The binder covers a mixed surface on its target, a YtkA-like domain-containing protein from a Caldilineaceae bacterium: largely hydrophobic helices, neighboring loops, and strands bearing several charged side chains.

Target sequence: MITQPASHFSRIRKQWHRLSALFVALALFLINSQAATAHGTGGLLRIDGAALGPYTVMIWTTPTILRPGAVHVETAVFRGRSRVTHCRIEVTVTPLDNRSSSLQSTAGAANAANEFRHEAAFQLDQPGRYGVVVTVADELQRGGDATFAMEIVRLPTVVRGFIYLQVVIVALTGGWIMKAGVEFVCSQKRNSVNV

Starting design, an 83-residue minibinder with three helices: LFFFLFFINLKFLAKYLRKLIMRQLKSNLEFIDRLLDDGDDEDESEAQRRSRRRQRRSVKRQLKRVKKTSFFEIFFIVFFYQS

Here is the predicted structure of the unmutated complex.
Amino acid sequence: MITQPASHFSRIRKQWHRLSALFVALALFLINSQAATAHGTGGLLRIDGAALGPYTVMIWTTPTILRPGAVHVETAVFRGRSRVTHCRIEVTVTPLDNRSSSLQSTAGAANAANEFRHEAAFQLDQPGRYGVVVTVADELQRGGDATFAMEIVRLPTVVRGFIYLQVVIVALTGGWIMKAGVEFVCSQKRNSVNV
Amino acid sequence: LFFFLFFINLKFLAKYLRKLIMRQLKSNLEFIDRLLDDGDDEDESEAQRRSRRRQRRSVKRQLKRVKKTSFFEIFFIVFFYQS
Repeated sequence: MITQPASHFSRIRKQWHRLSALFVALALFLINSQAATAHGTGGLLRIDGAALGPYTVMIWTTPTILRPGAVHVETAVFRGRSRVTHCRIEVTVTPLDNRSSSLQSTAGAANAANEFRHEAAFQLDQPGRYGVVVTVADELQRGGDATFAMEIVRLPTVVRGFIYLQVVIVALTGGWIMKAGVEFVCSQKRNSVNV
Repeated sequence: LFFFLFFINLKFLAKYLRKLIMRQLKSNLEFIDRLLDDGDDEDESEAQRRSRRRQRRSVKRQLKRVKKTSFFEIFFIVFFYQS
């Protein structure tokens, strides 16, 4: 009965490659998740096909989890199945709690970074419920208002701590895997040099 | 031990994020329901009422989808895309 030493090393290297691949996939996922949050390319759909005169609108808010800070309201206007970019879009945000004065901001018209969505940015520093009114009008004043509610919540300090802890755990796991890989390679060199 | 802590921490974060998404969708659903009830007091077109009912259905579908989403997919929804 002969057991080859290479089968043991192959099994260890196979497990190391699997762990490294899993770690890289998770690291890339977390990195992409944080970048997407900062850029806000996705969002939560608030209005799905509201009819405003001859137009149909879809409205998203970004980020998906609304925290105190920057909030983006993105609007796409359609006529039939065709995208329309000539309408004026005004967005008004009003606190529903009646605890503070109304916050009103006018969206920049027609100048979206993505030509399919008009974007309005707000700085909303207080948590609470907000009513949003999106007014769409063309040059003939055809259009209307679409309304929805959104809630801004403050992340607890404990949850922020868990996010930072996750980053630390990923870094420590990566360092441990790299150390084990270097030690395995050094062990292979020693065995090949021994006569 | 680090792998164990990693998964526990990730599951806890995903559960909390799911709860926040559900809270947002429920708040929007409540607002749509209020608009439908108040619509009898204003001259609303049948098209506007139909549009609001469609929006209500869309929010309910999103709620069901979020309830069935795995914890890795919750991170994807929160940070990359919401449908």

Every structure and binding effect here is computed, not measured. Each round modifies the best design so far and is compared with it; only advantageous rounds are carried forward. Substituted residues always belong to the binder, and the residues they touch to the target.

## Round 1

What follows from valine in place of Asn9, histidine in place of Leu10 and asparagine in place of Arg23? In the first helix, Asn9 hydrogen-bonds to Gln166 and the Phe162 backbone, Leu10 grazes Gln166, and Arg23 forms a salt bridge with Glu151.

Prediction: The set is tolerated, with no clear change. The binder shifts; Val9 rests on Phe162, His10 meets Gln166, and Asn23 has no steady partner. New packing may offset the lost polar bonds.

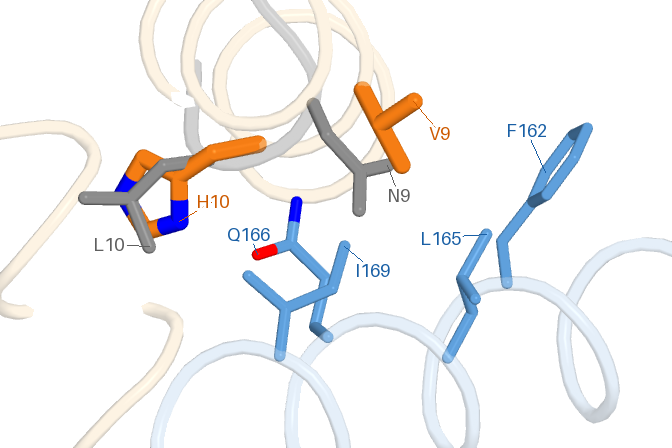
Valine in place of Asn9 and histidine in place of Leu10, old side chains gray and new orange, with target Phe162 and Gln166 in blue. In every panel, a dashed line is a polar contact in that particular model; the text goes by what most predictions agree on, which may be fewer bonds.

## Round 2

Leu10 grazes Gln166, Gln55 in the second helix lies against Ile47, and Ile77 in the third brushes Thr64. How does the design fare with asparagine in place of Leu10, lysine in place of Gln55 and phenylalanine in place of Ile77?

Prediction: These substitutions are expected to be damaging. No reliable bound arrangement emerges, so contacts cannot explain why.

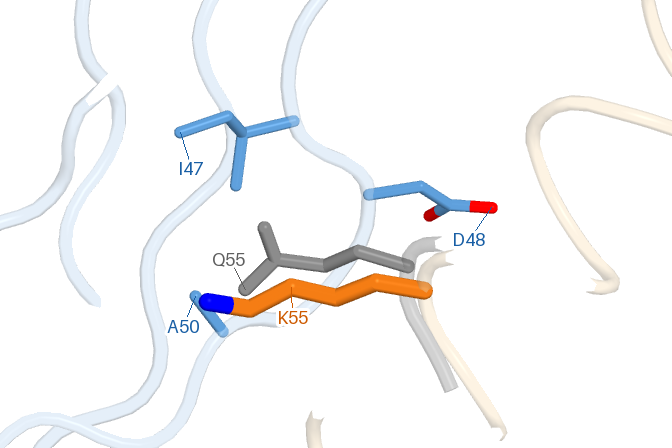
Lysine in place of Gln55, near target Ile47, Asp48 and Ala50.

## Round 3

What if lysine in place of Gln55 comes with asparagine in place of Arg23 and aspartate in place of Glu30? Gln55 touches Ile47, Arg23 pairs with Glu151, and first-helix Glu30 just reaches Arg129.

Prediction: This combination is also damaging, and the binder's placement is uncertain. Lys55, common to both setbacks, is the natural suspect, although it is never tested alone.

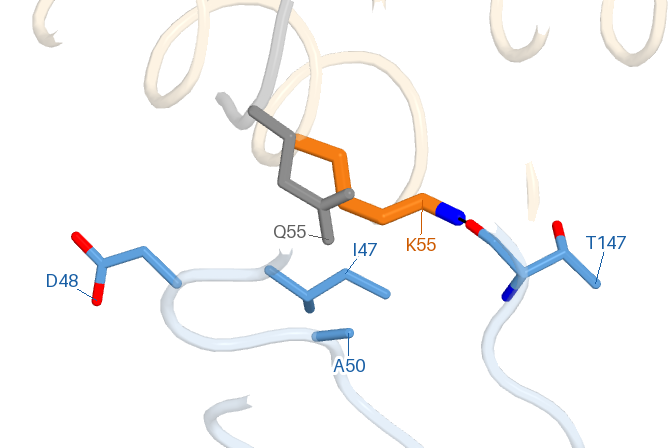
Lysine in place of Gln55, near target Ile47, Asp48 and Thr147.

## Round 4

In the first helix, Gln24 hydrogen-bonds to Arg46 and the Glu151 backbone, while Phe31 covers Thr147, Phe148 and Ala149. What comes of aspartate in place of Gln24 and tyrosine in place of Phe31?

Prediction: The pair is predicted to be strongly advantageous and is carried forward. Asp24 keeps the backbone bond and forms a salt bridge with Arg46; Tyr31 keeps the strand contacts and adds Leu96. The binder shifts, bringing its Gln62 against target Leu45. Charge pairing and broader packing plausibly both contribute.

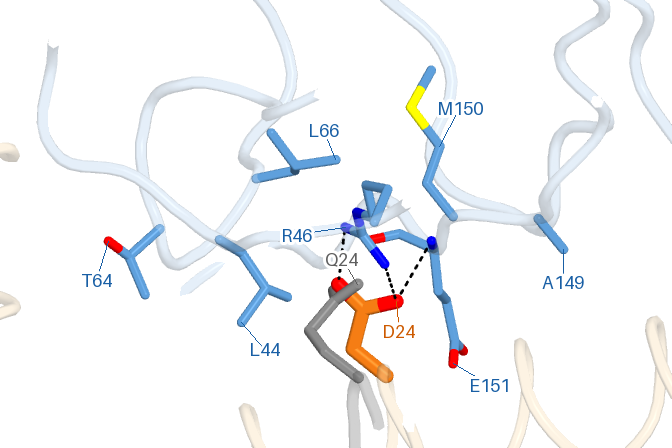
Aspartate in place of Gln24, near target Arg46 and Glu151.

## Round 5

What is the effect of leucine in place of Phe2, threonine in place of Ser27 and glycine in place of Tyr81? In the first helix, Phe2 skims Ile169, Thr173 and Trp176, and Ser27 hydrogen-bonds to Arg129. Tyr81, in the tail, rests on Gly42.

Prediction: Together they are advantageous, and all are kept. Leu2 has no steady contact, Thr27 lies against Arg129 and hydrogen-bonds to Glu151, and Gly81 only brushes the target. Binder Ile77 and Gln82 gain backbone hydrogen bonds to Thr64 and Gly43, respectively, perhaps because glycine lets the tail settle closer.

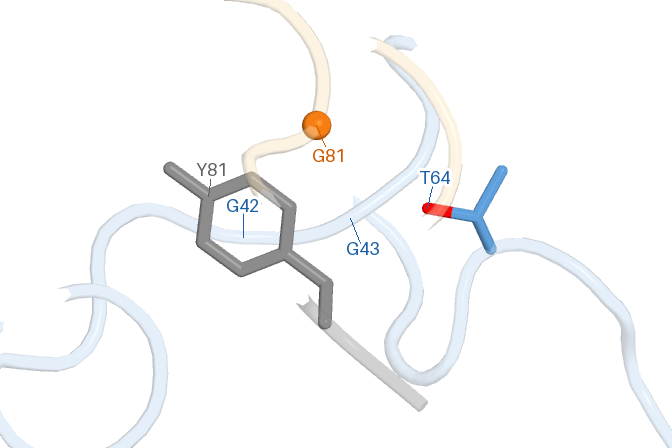
Glycine in place of Tyr81, near target Gly42, Gly43 and Thr64, with the old binder overlaid on the new pose.

## Round 6

Phe7 has no steady partner, Ile21 touches Thr64 and Ile65, Asp24 pairs with Arg46, and terminal Ser83 grazes Met58 and Trp60. What happens with isoleucine in place of Phe7, proline in place of Ile21, serine in place of Asp24 and threonine in place of Ser83?

Prediction: The result is severely damaging, with no dependable pose to inspect. Proline may disrupt the first helix, and serine cannot supply the charge that pairs with target Arg46.

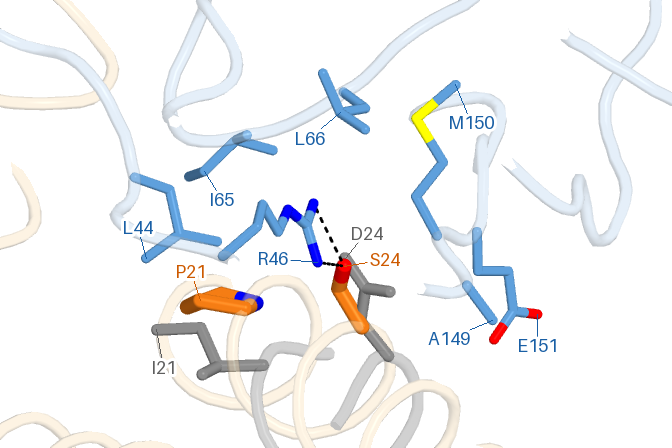
Serine in place of Asp24 and proline in place of Ile21, near target Arg46 and Ile65.

## Round 7

How does the design respond to phenylalanine in place of Leu17, alanine in place of Asp41 and asparagine in place of Ser51? In the first helix, Leu17 touches Ile65 and Asp41 has no steady contact; in the second, Ser51 skims Ala50 and Ala51.

Prediction: This set is modelled as advantageous and joins the best design so far. Phe17 meets Ile163, while Ala41 stays free. Asn51 fits against both alanines and hydrogen-bonds to the Ala51 backbone, and binder Arg54 bonds to the Gly49 backbone. A firmer hold on this strand may explain part of the gain.

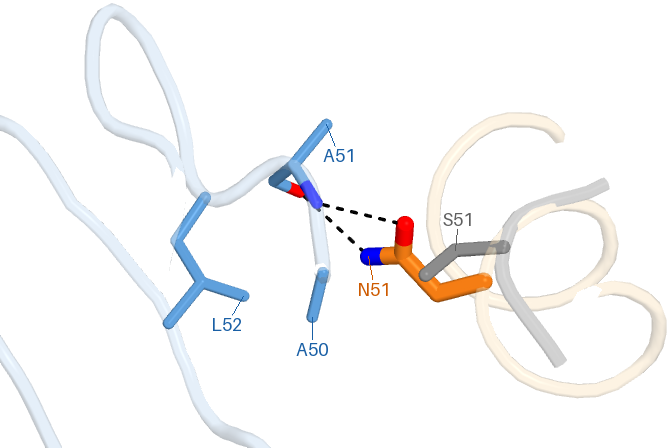
Asparagine in place of Ser51, near target Ala50, Ala51 and Leu52.

## Round 8

Leu2 now touches Leu172, Gln55 meets Ile47 and hydrogen-bonds to the Thr147 backbone, and third-helix Val78 rests on Ile65. What about serine in place of Leu2, valine in place of Gln55 and threonine in place of Val78?

Prediction: The substitutions are damaging. Val55 and Thr78 retain the packing, but Ser2 only grazes the target. Valine's side chain cannot hydrogen-bond, and binder Arg54 also loses its bond to Gly49, suggesting a looser second helix.

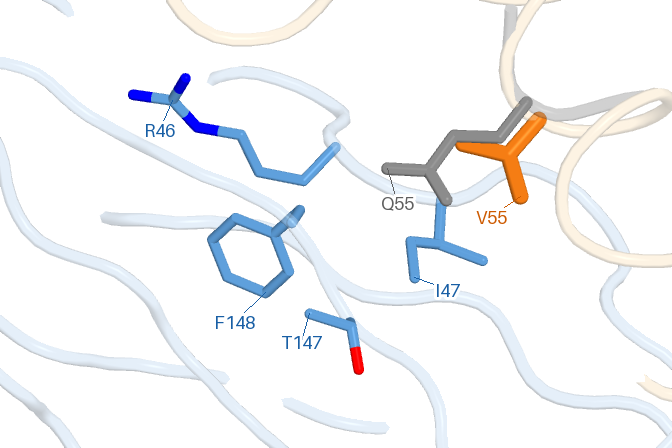
Valine in place of Gln55, near target Ile47 and Thr147.

## Round 9

What results from tyrosine in place of Leu13, valine in place of Asn28 and glutamine in place of Arg54? Leu13 sits against Phe162 and Ile163, while Asn28 and Arg54 hydrogen-bond to the backbones of Ala149 and Gly49, respectively.

Prediction: A strongly damaging effect is expected. Tyr13 keeps its packing, and both it and Gln54 make backbone hydrogen bonds, but Val28 loses its bond and scarcely reaches the strand. Binder Phe3, Phe6 and Phe75 also lose contacts with target helices. The missing bond and tyrosine's bulk are both possible causes.

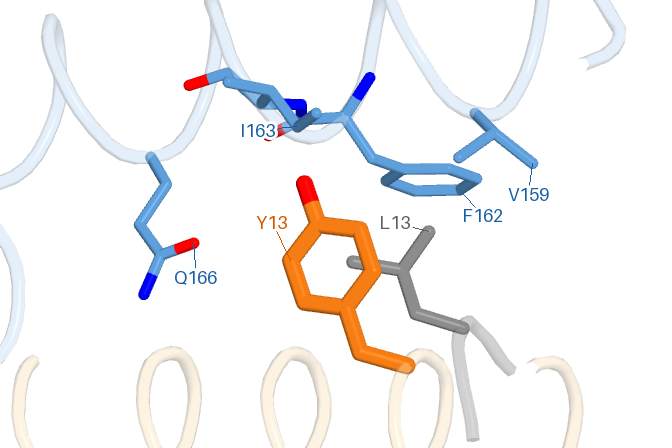
Tyrosine in place of Leu13, near target Phe162 and Ile163.

## Round 10

Along the first helix, Phe12 touches Phe162, and Ile21 touches Thr64 and Ile65. What do methionine in place of Phe12 and leucine in place of Ile21 do?

Prediction: Both are tolerated, leaving the design about level. Met12 still meets Phe162, and Leu21 touches Leu44 and Ile65. Similar hydrophobic coverage seems sufficient here.

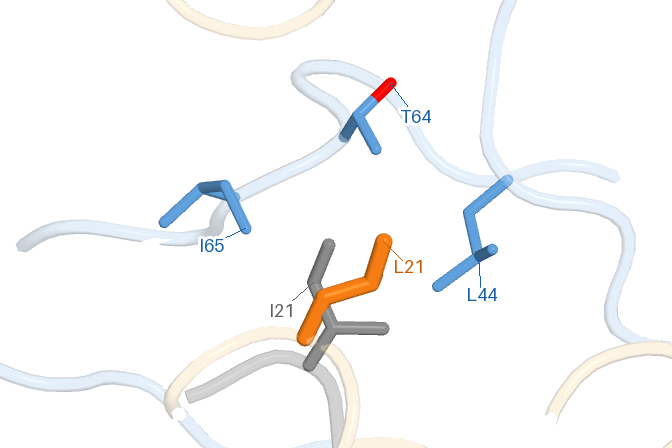
Leucine in place of Ile21, near target Leu44, Thr64 and Ile65.

## Round 11

What follows from threonine in place of Leu10, histidine in place of Asp24 and tyrosine in place of Phe79? Leu10 grazes Gln166, Asp24 bonds to Arg46 and the Glu151 backbone, and third-helix Phe79 covers Ser33 and Gln34.

Prediction: The trio is predicted to be highly damaging. Thr10 hydrogen-bonds to Gln166, but His24 trades its polar bonds for contact with Val153, and Tyr79 has no steady partner. Losing the salt bridge is a likely cause, consistent with rounds 4 and 6.

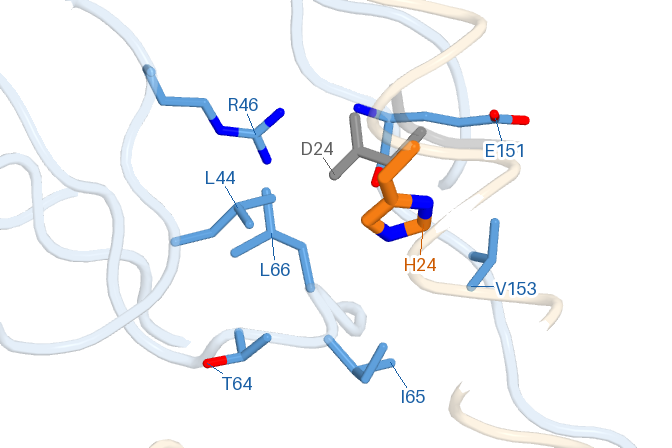
Histidine in place of Asp24, near target Arg46, Glu151 and Val153.

## Round 12

Arg23 pairs with Glu151, second-helix Ser58 brushes Asp48, and third-helix Phe80 touches Phe29. How do phenylalanine in place of Arg23, glutamate in place of Ser58 and tyrosine in place of Phe80 fare?

Prediction: They are tolerated, with little net effect. Phe23 lies across Glu151 and Val153, Tyr80 meets Asn32, and Glu58 presses against the like-charged Asp48. Added packing may balance the poorer electrostatics.

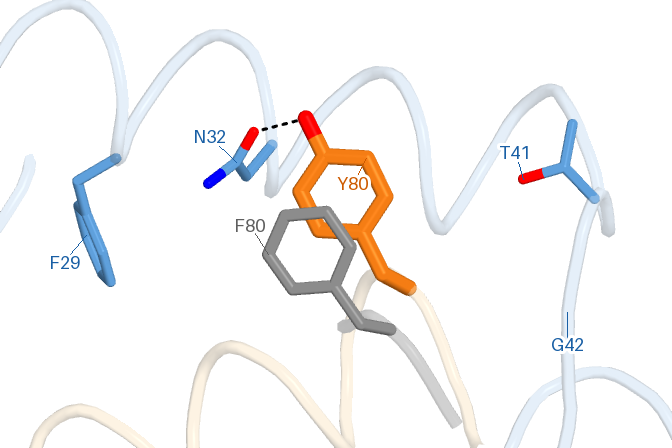
Tyrosine in place of Phe80, near target Phe29 and Asn32.

## Round 13

What happens with leucine in place of Ile21, glutamine in place of Arg23 and tyrosine in place of Phe79? Ile21 touches Thr64 and Ile65, Arg23 pairs with Glu151, and Phe79 covers Ser33 and Gln34.

Prediction: Little changes overall; the set is tolerated. Leu21 meets Leu44 and Ile65, Gln23 hydrogen-bonds to Glu151, and Tyr79 rests on Phe29 and Ser33. These apparently equivalent contacts make Tyr79 a less likely culprit in round 11.

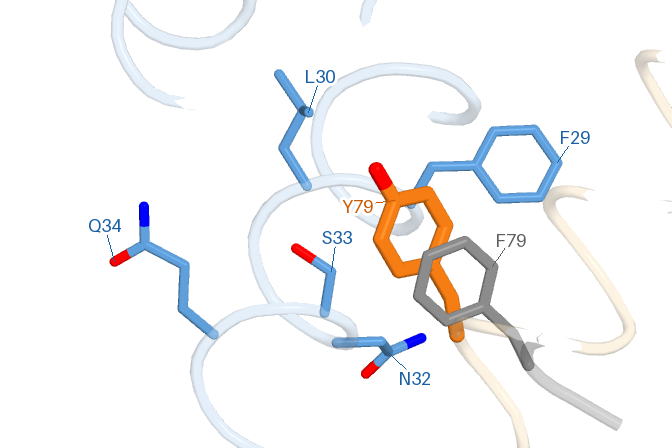
Tyrosine in place of Phe79, near target Phe29, Ser33 and Gln34.

## Round 14

Arg23 pairs with Glu151, third-helix Phe75 touches Leu30, and Gly81 skims the region around Gly42 and Thr64. What comes of phenylalanine in place of Arg23, tryptophan in place of Phe75 and glutamine in place of Gly81?

Prediction: The substitutions are tolerated, without clear benefit. Phe23 covers Glu151 and Val153, Trp75 reaches Gln166, and Gln81 hydrogen-bonds to Thr64. Binder Phe79 and Phe80 lose contacts, possibly cancelling these gains.

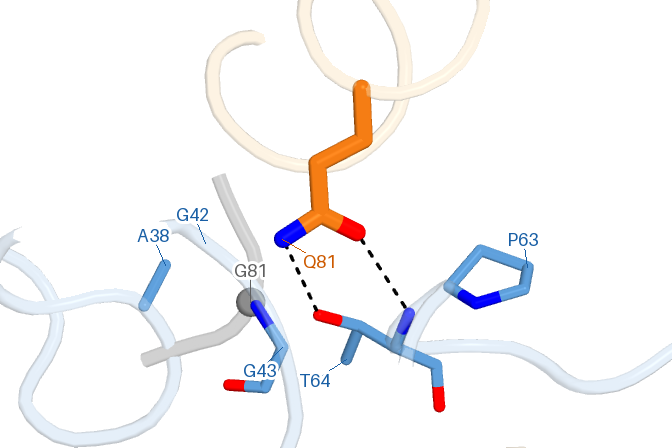
Glutamine in place of Gly81, near target Gly42 and Thr64, with the old binder overlaid on the new pose.

## Round 15

What is the effect of serine in place of Leu1, methionine in place of Phe12, phenylalanine in place of Tyr16 and phenylalanine in place of Leu20? Leu1 has no steady contact. Along the first helix, Phe12 touches Phe162, Tyr16 meets Pro156 and Val159, and Leu20 meets Ile65 and Val153.

Prediction: The combination is computed to be advantageous and is kept. Ser1 stays free, Met12 retains Phe162, and Phe16 touches Val159 and Phe162. Phe20 keeps leucine's partners and adds Leu155, Pro156 and Val159. Fuller coverage of this hydrophobic patch probably helps, though no substitution is isolated.

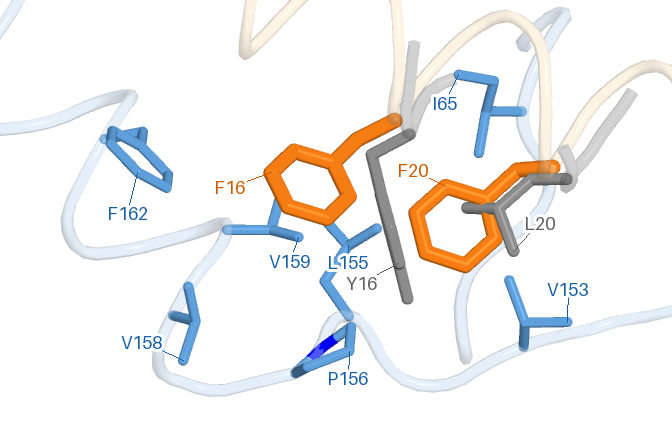
Phenylalanine in place of both Leu20 and Tyr16, near target Val153, Leu155, Pro156, Val159 and Phe162.

## Round 16

Arg23 pairs with Glu151, while second-helix Ala47 and Leu63 lack steady partners. What about glutamine in place of Arg23, glutamine in place of Ala47 and isoleucine in place of Leu63?

Prediction: This round is tolerated and essentially neutral. Gln23 hydrogen-bonds to Glu151, Gln47 reaches Ala51, and Ile63 stays free. Hydrogen bonds lost by binder Ile77 and Gln82 may offset the added contact.

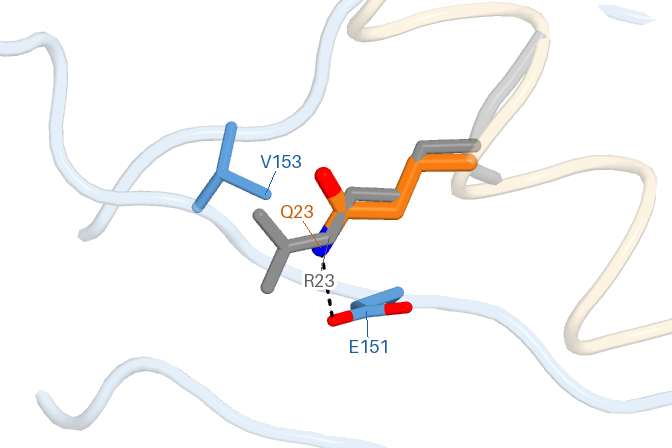
Glutamine in place of Arg23, near target Glu151 and Val153.

## Round 17

How does the design fare with asparagine in place of Leu10 and leucine in place of Ile21? Leu10 grazes Gln166, and Ile21 rests on Thr64 and Ile65.

Prediction: The pair is tolerated, neither gaining nor losing ground. Asn10 hydrogen-bonds to Gln166 and Leu21 meets Leu44 and Ile65, while binder Ile77 and Gln82 lose hydrogen bonds, seemingly an even exchange.

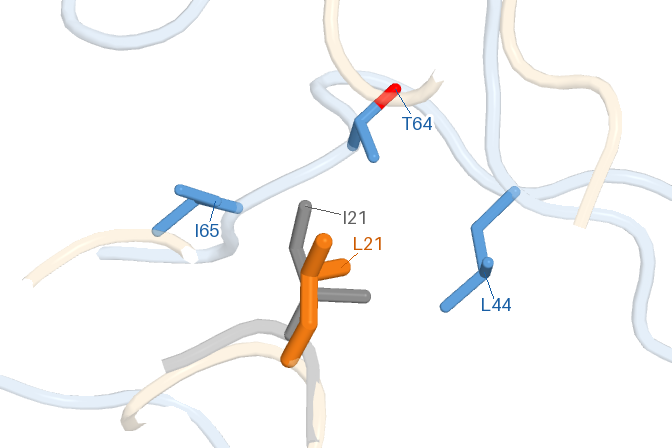
Leucine in place of Ile21, beside target Leu44, Thr64 and Ile65.

## What the target wants

The best design overall comes from round 15, carries the substitutions of rounds 4, 5, 7 and 15, and is predicted to bind far better than the starting design.

Its sequence: SLFFLFFINLKMLAKFFRKFIMRDLKTNLEYIDRLLDDGDAEDESEAQRRNRRRQRRSVKRQLKRVKKTSFFEIFFIVFFGQS

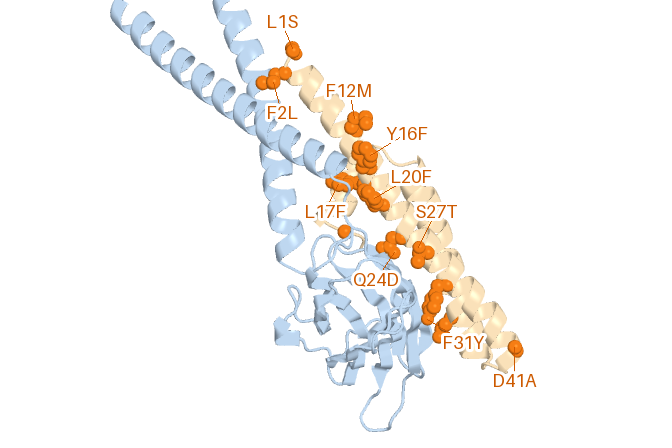
The final complex, with the target pale blue, the binder pale orange and side chains that differ from the start as orange spheres.

Because substitutions come in groups, preferences at single positions are inferences. The predictions favor a long first helix whose chemistry changes with the surface beneath it. Binder Phe6, Leu13, Phe16, Phe17 and Phe20 supply hydrophobic bulk against target Ile65 and the stretch from Val153 to Val170. Over the strands, the favored binder residues are aspartate at 24 to pair with target Arg46, threonine at 27 and asparagine at 28 for hydrogen bonds, and tyrosine at 31 for broad packing.

In the second helix, the predictions favor polar side chains that bond to the target's backbone, as Asn51, Arg54 and Gln55 do. Glycine at 81 may help the tail make backbone bonds of its own. There is more freedom at binder positions 12 and 21, which accept similar hydrophobic residues, and at 23, whose salt bridge appears dispensable.

The substitutions to avoid, judging from the damaging rounds, are those that remove the negative charge at 24, put proline within the first helix, put tyrosine at 13, or replace the hydrogen-bonding amides at 28 and 55.